User: The target is a bacterial nitroreductase domain-containing protein. The site mixes greasy side chains on helices and strands with an acidic loop and nearby glutamates, so a binder must cover nonpolar surface while accommodating charges that prefer water. How does a nanobody manage both?

Target sequence: MDIDDIIKSRRSIRAFLEKDVSPVIVKECLDAAIWAPSATNQQPWEFIIVGGNELKNISEIVTNNFPSRMQEGDSFPEIPEENQKRQEEIFTAVAEAAQKDGMDGAAVFQNSLCFFSAPAAVFFVSYSGCDTQCLLSIGAAVENFLLSAHSKGLGTCWLGIPLVCADDIANYLNLPKTKQLIAAVAVGYPDKSKEINNFKRPRTPAEELSKWIGFRKE

Starting nanobody: QLQLQESGPGLVKPSETLSLTCTVSGGSVDNFYFLWGWIRQPPGKGLEWIGHILNPEITNYNPSLENRVTISVDTSKNQFSLKLSSVTAADTAVYYCAREGIKILKWPTFLVRGQGTLVTVSS

Structure prediction before any mutation:
């Protein structure tokens, strides 16, 4: 009911029940996604929803091609120390949760290549040459999708790792060269028995990330 | 806080093997969401990527070096290492270990690197 409760309880789900997800409920989540704001209202998002054997085929393509698709390092920007600490905190928490489920980090990583065995995935697509404003707009649509799914009892995971193989996925889906994959979201019913779905997520308090200018204090 | 520190001999004779170790603190090399790599900067030149490893079964090396390079991980010591065989004076450089992000959709990644260590190849 309370929108804040939905936002604050949404989690990346990394273990799913085998229960299928109805196209109807996914469409309802897409109907929510399109209400994201976008730069100049260009609505730069398109959706390809994949399930069943087609998603298994994509998972196999990703798993088989991932080693050869990792790119050579050629960019050397450094990230600030406080952001590095946040990265380490979450990866430590994930590793600890995985151990409680009887898994190691290799198993969690391997499962991400196959969309955590979710029954469905949604690929967010845009036109080739999508710029920063377009990417931000698609991120807003993705978040709306995640929140809508959560409010309906679904679990999701916004995945980066499979998109190392984005060209292979695009070829499988017959995506024209005028389009490109931007995001991938695993969708299914969460296995609530798994610690990987339930561990406490760290969050730096908003006050530590905020600077207030022009406000009076008493 | 994550810290990477190179260690190893600063002087290596031609035709021998250059061997460096990177000690990781404030993080784990057993983290499969990152790549553990080596880069170098020869005097007066830009940075050159040597290679990286995604713990311990997937490695990628710069094609110009691949027949001479081995990168490995020792999870028990939280370290990873570089071996570069049959060195020549052209291999003199400052060597950095690094944690690399996995490059997704050809977007730029971020890395964290060590302070660097000079290795001189000389008689």

Model: It starts with CDR1 aromatics against the target's helices, while CDR3 reaches both nonpolar and acidic residues. All structures and outcomes here are computed predictions, not measurements. Numbering is sequential along each chain and follows no antibody scheme.

User: The first mutant has arginine in place of Lys103, in the binder's CDR3. What happens?

Model: Lys103 forms a salt bridge with target Asp74. Predicted binding is unchanged. Arginine makes the same bridge, so either positive side chain seems to serve. The starting design remains the running best.

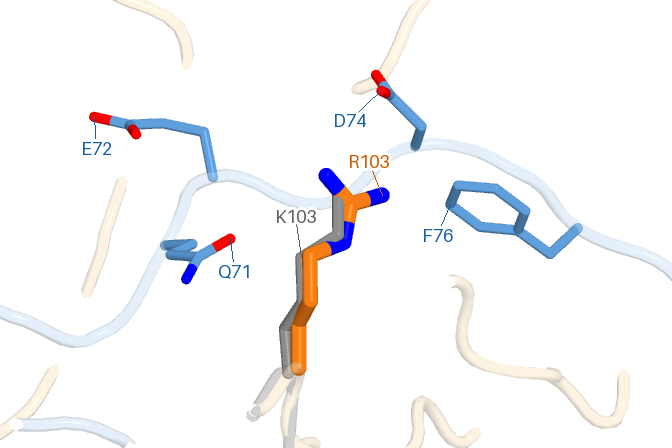
Arginine (orange) in place of Lys103 (gray), with target Gln71, Glu72, Asp74 and Phe76 in blue. These views use one predicted model apiece and draw its polar contacts as dashes; the discussion ignores those that don't recur across predictions.

User: What about arginine in place of Ser28, in CDR1?

Model: Ser28 has no stable contact with the target. The mutation is predicted to be tolerated, without benefit, and is not kept. Arginine only grazes target Glu88, probably too lightly to matter.

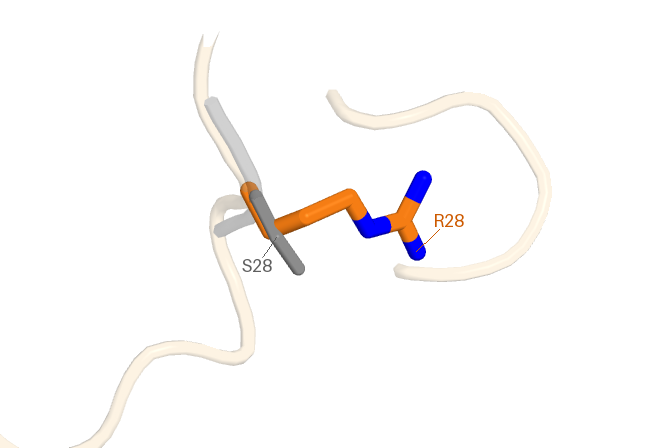
Arginine in place of Ser28, with no target residue near enough to show.

User: And lysine in place of Arg99 with valine in place of Thr109, both in CDR3?

Model: Arg99 hydrogen-bonds to target Gln87 and forms a salt bridge with Glu88, while Thr109 brushes target Ser75 and Pro77. Predicted binding is reduced. The mutant cannot be placed reliably, so its contacts are unknown. Lysine keeps the charge but may miss arginine's spread of hydrogen-bond donors, though either mutation could be responsible.

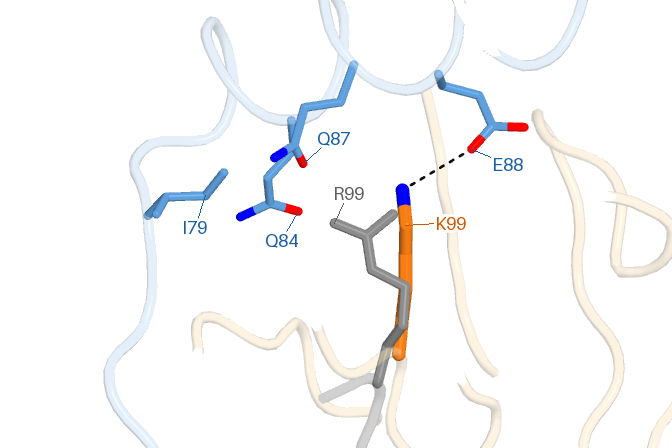
Lysine in place of Arg99, with target Ile79, Gln84, Gln87 and Glu88.

User: How does aspartate in place of Tyr33, in CDR1, fare?

Model: Tyr33 lies against target Phe91, Phe109 and Ile161. There is a large predicted loss, and no trustworthy pose emerges. A short, charged side chain probably covers this oily patch poorly and is costly to remove from water.

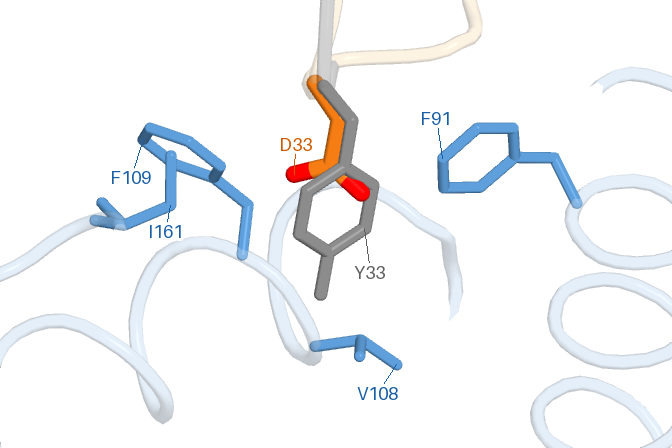
Aspartate in place of Tyr33, overlaid on the earlier pose, with target Phe91, Phe109 and Ile161.

User: What does serine in place of Asn31, in CDR1, do?

Model: Asn31 rests on target Phe91. Predicted binding stays level, and the running best stands. Serine makes no lasting contact, which suggests that this one is dispensable. Elsewhere, binder Phe32 trades target Ala106 for Val94, and framework contacts with target Phe76 lapse.

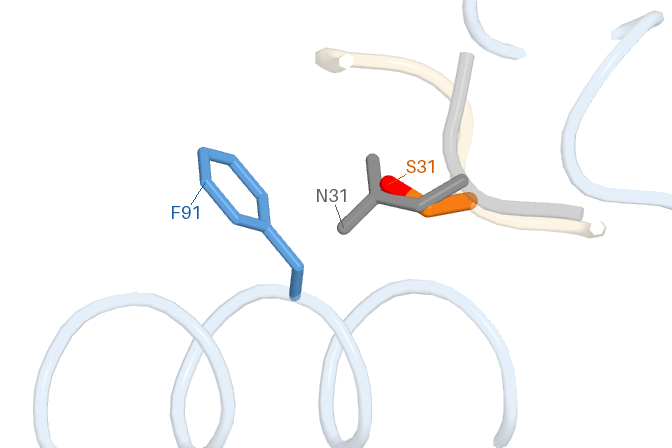
Serine in place of Asn31, with target Phe91.

User: And arginine in place of Gly26, also in CDR1?

Model: Gly26 skims target Glu88. The modelled interface neither improves nor deteriorates, so glycine stays. Arginine also only skims that glutamate: a nearby opposite charge does not guarantee a salt bridge.

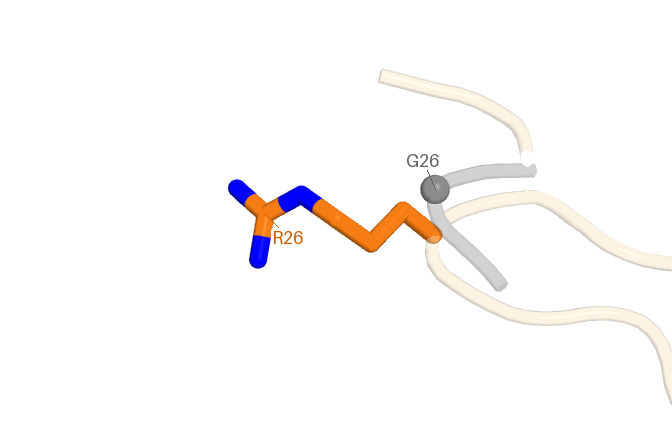
Arginine in place of Gly26, with no target residue within drawing range.

User: What about tyrosine in place of Phe32, in CDR1, together with arginine in place of Lys103?

Model: Phe32 sits against target Gly105, Ala106 and Phe109, and Lys103 pairs with target Asp74. Predicted binding is unchanged, and neither mutation is kept. Both new residues retain those partners, although framework contacts with target Phe76 drop away. The added hydroxyl apparently offers little.

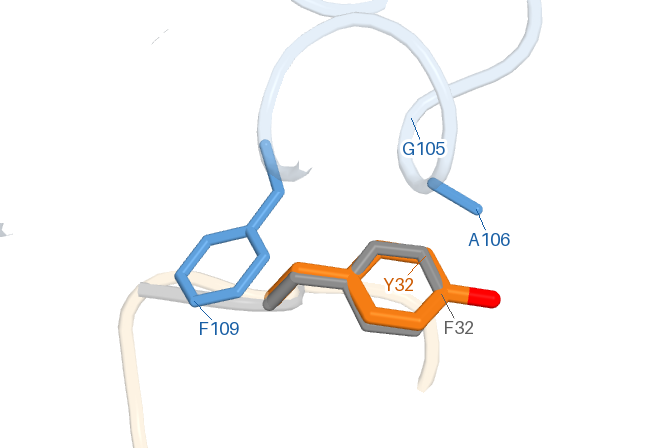
Tyrosine in place of Phe32, with target Gly105, Ala106 and Phe109.

User: And tryptophan in place of Phe32?

Model: The phenylalanine again starts on target Gly105, Ala106 and Phe109. Predicted binding is improved, making this mutant the running best. Tryptophan touches the same residues, while binder Pro108 takes over from framework Ile39 and Leu47 against target Phe76. Glycine and alanine leave a helix surface shallow, and the broader indole ring may cover it more fully than a single ring does.

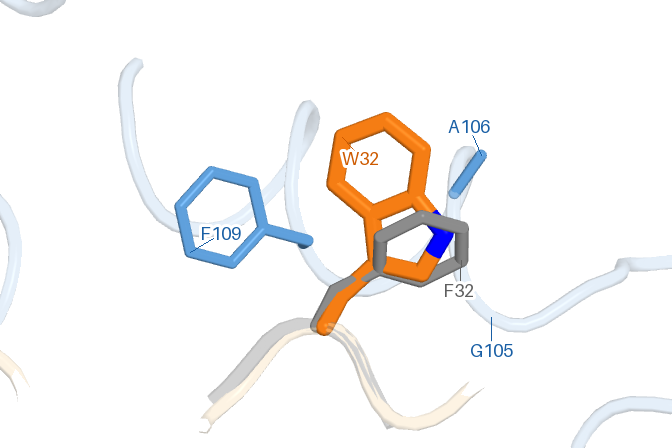
Tryptophan in place of Phe32, with target Gly105, Ala106 and Phe109.

User: With Trp32 carried forward, what does glycine in place of Phe110, in CDR3, do?

Model: In the running best, Phe110 leans on target Ile79. The modelled interface improves, and Gly110 is kept. Glycine only brushes target Pro77 and Ile79, but binder Leu111 gains a backbone hydrogen bond with Pro77. Binder Ile39 also meets target Phe76, and binder Pro63 meets target Glu72. Less bulk and more backbone freedom may let CDR3 settle along the target's loop.

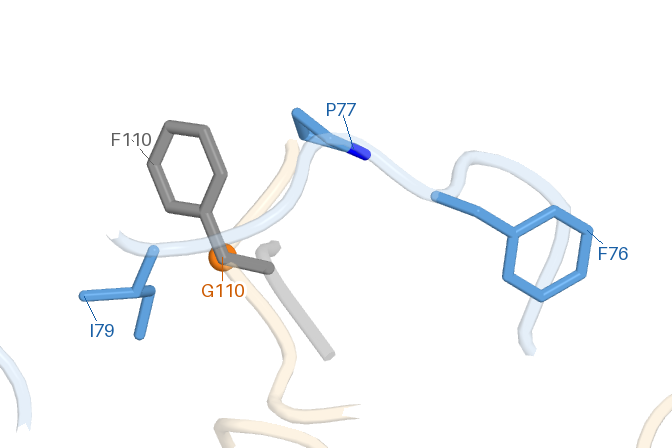
Glycine in place of Phe110, with target Phe76, Pro77 and Ile79.

User: What if the binder now has phenylalanine in place of Trp32?

Model: Trp32 covers target Gly105, Ala106 and Phe109. The reversal is predicted to be damaging, so tryptophan stays. Phenylalanine holds Ala106 and Phe109 but loses Gly105, and contacts shift elsewhere. This supports the idea that the broader ring fits better, with or without Gly110.

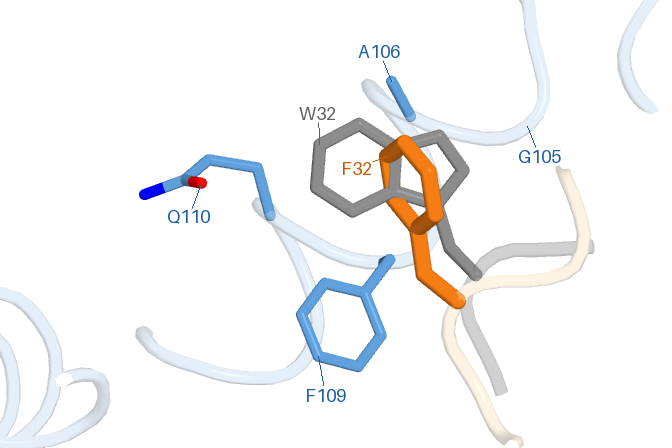
Phenylalanine in place of Trp32, with target Gly105, Ala106, Phe109 and Gln110.

User: How about phenylalanine in place of Leu105, in CDR3?

Model: Leu105 nestles against target Leu163 and Ile182. There is no predicted gain or loss, and leucine stays. The ring additionally reaches target Ala166 and Leu181, but binder Tyr33 loses target Phe109 and Ile161. The two effects may cancel.

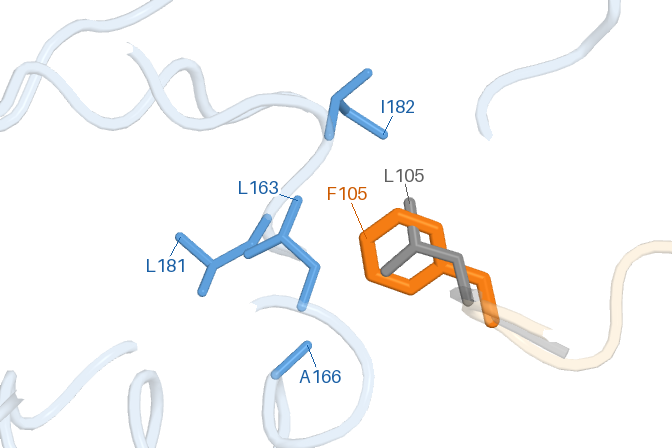
Phenylalanine in place of Leu105, with target Leu163, Ala166, Leu181 and Ile182.

User: And valine in place of Leu105?

Model: Leucine's partners are again target Leu163 and Ile182. Predicted binding is sharply reduced. Valine keeps no consistent contact, and binder Lys103 slips off target Gln71. Since leucine and phenylalanine both reach this patch, valine is probably too short, despite being hydrophobic.

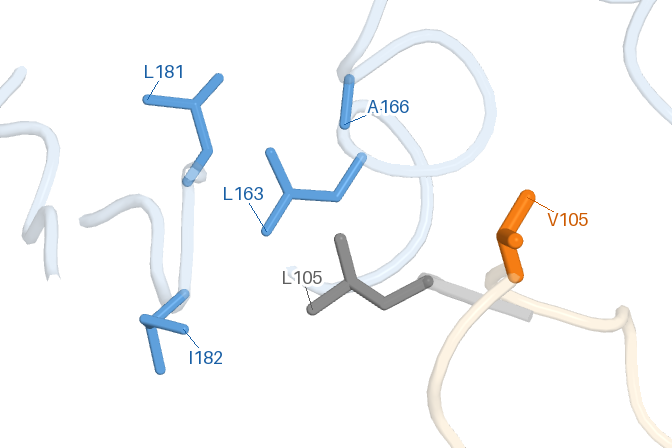
Valine in place of Leu105, with target Leu163, Ala166, Leu181 and Ile182.

User: What does aspartate in place of Tyr33 do now that the binder has Trp32 and Gly110?

Model: Tyr33 still touches target Phe91, Phe109 and Ile161. The modelled interface deteriorates. Aspartate retains only Phe91, and binder Trp32, Phe34 and Leu54 lose target Gly105, Gln87 and Phe66, respectively. As before, a small charged group seems ill suited to this nonpolar patch.

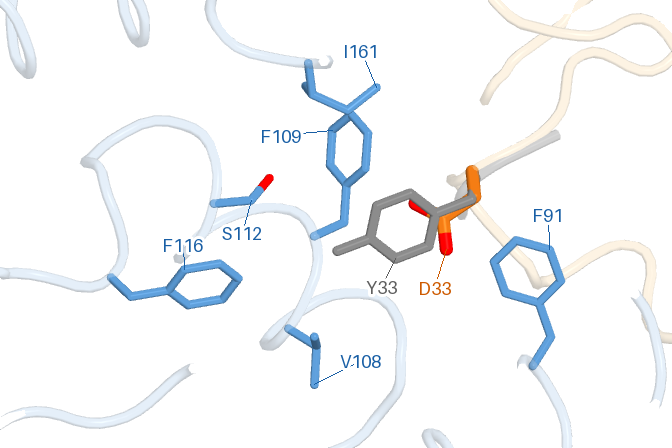
Aspartate in place of Tyr33, with target residues including Phe91, Phe109 and Ile161.

User: What about arginine in place of Lys103 with valine in place of Leu111, both in CDR3?

Model: Lys103 touches target Gln71 and pairs with Asp74. Leu111 rests on target Phe76 and makes backbone hydrogen bonds with Pro77 and Ile79. The combination is predicted to be advantageous, and both mutations join the running best.

Those contacts all persist. Arg103 adds a hydrogen bond to the backbone of target Glu72, and Val111 adds contact with target Glu78. Binder Ile104 also reaches target Val164, and binder Lys106 gains a backbone hydrogen bond to target Gln71. Valine favors an extended backbone, which may suit pairing with the loop. Arg103 alone is neutral in the starting design, but neither mutation is isolated in this background, so the credit belongs to the pair.

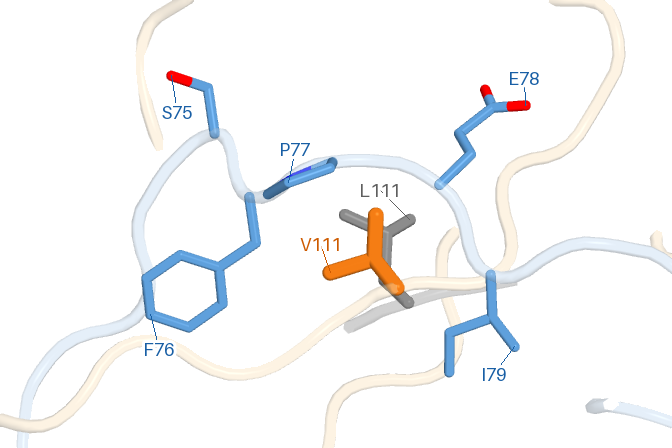
Valine in place of Leu111, with the target loop from Ser75 to Ile79.

User: And glutamine in place of Arg99 with arginine in place of Thr109?

Model: Binder Arg99 engages target Gln87 and Glu88, while binder Thr109 lightly touches target Phe76. The predicted loss is large. Gln99 finds no steady partner, Arg109 merely grazes target Ser75 and Pro77, and hydrogen bonds to target Glu81 and Met70 disappear. Losing the salt bridge at position 99 is a plausible cause, though the two mutations cannot be separated here.

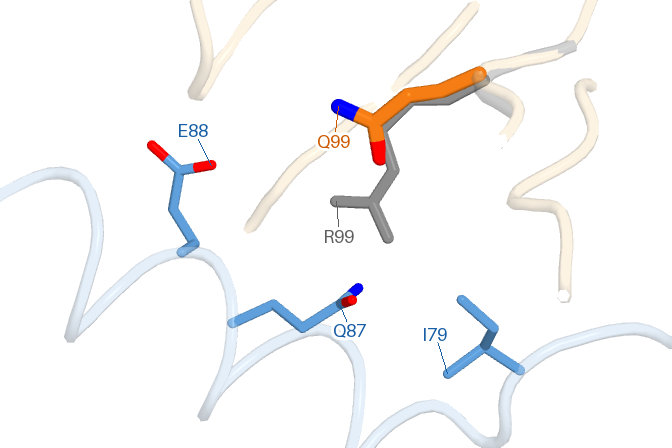
Glutamine in place of Arg99, with target Ile79, Gln87 and Glu88.

User: What about threonine in place of Arg99, by itself?

Model: The binder's arginine supplies the hydrogen bond to target Gln87 and the salt bridge to Glu88. Predicted binding is greatly reduced, and the pose is too uncertain to read contacts from. This mutant does isolate position 99, where threonine probably lacks both the reach and the charge required.

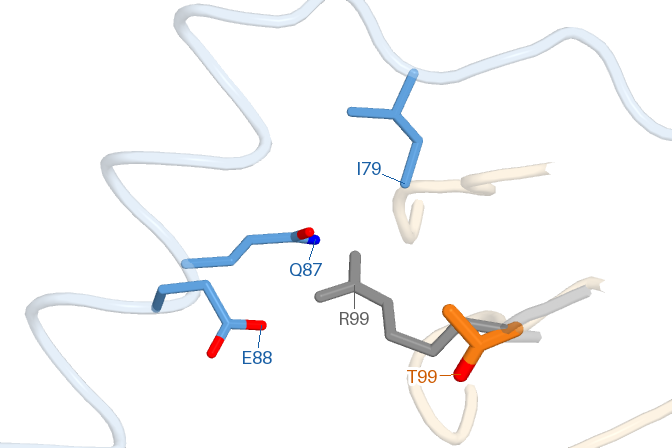
Threonine in place of Arg99, overlaid on the earlier pose, with target Ile79, Gln87 and Glu88.

User: And leucine in place of Gly26 with phenylalanine in place of Val111?

Model: Binder Gly26 skims target Glu88. Binder Val111 touches target Phe76 and Glu78, and its backbone bonds to Pro77 and Ile79. The pair is predicted to be damaging and is dropped. Leu26 still only skims Glu88. Phe111 keeps Phe76 and the backbone bonds but loses Glu78, while binder Trp49 and Leu105 gain nonpolar contacts. The ring may fit the loop less well, but the contacts do not settle which mutation is responsible.

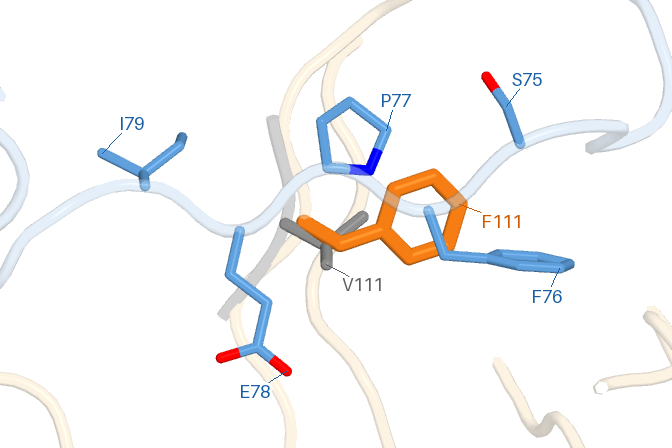
Phenylalanine in place of Val111, with the target loop from Ser75 to Ile79.

User: Which design is best overall?

Model: It is the nanobody carrying Trp32, Arg103, Gly110 and Val111. Its predicted binding is greatly improved over the start, and its interface is modelled with confidence.

Final sequence: QLQLQESGPGLVKPSETLSLTCTVSGGSVDNWYFLWGWIRQPPGKGLEWIGHILNPEITNYNPSLENRVTISVDTSKNQFSLKLSSVTAADTAVYYCAREGIRILKWPTGVVRGQGTLVTVSS

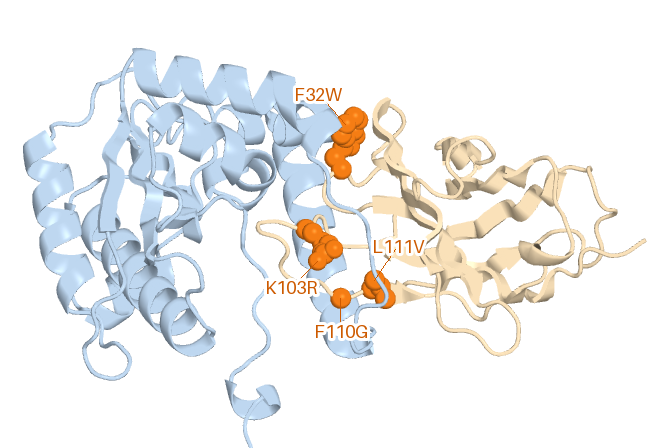
The final complex, with the target pale blue, the binder pale orange and side chains that differ from the start as orange spheres.

User: So what does this target want from a binder?

Model: On the nonpolar surfaces, the predictions favor large hydrophobic side chains. That means tryptophan at binder position 32 over target Gly105, Ala106 and Phe109, tyrosine at 33 against target Phe91, Phe109 and Ile161, and leucine or phenylalanine at 105 to reach target Ile182.

For the acidic residues, they favor well-placed positive charges: arginine at 99 for target Glu88 and its neighbor Gln87, and lysine or arginine at 103 for target Asp74. Along the target loop from Phe76 to Ile79, they favor backbone pairing, with glycine at binder position 110 and valine at 111, the latter in company with Arg103.

Extra arginines at binder positions 26 and 28 bring no predicted gain. The predictions argue against putting aspartate at 33, shortening 105 to valine or giving up Arg99.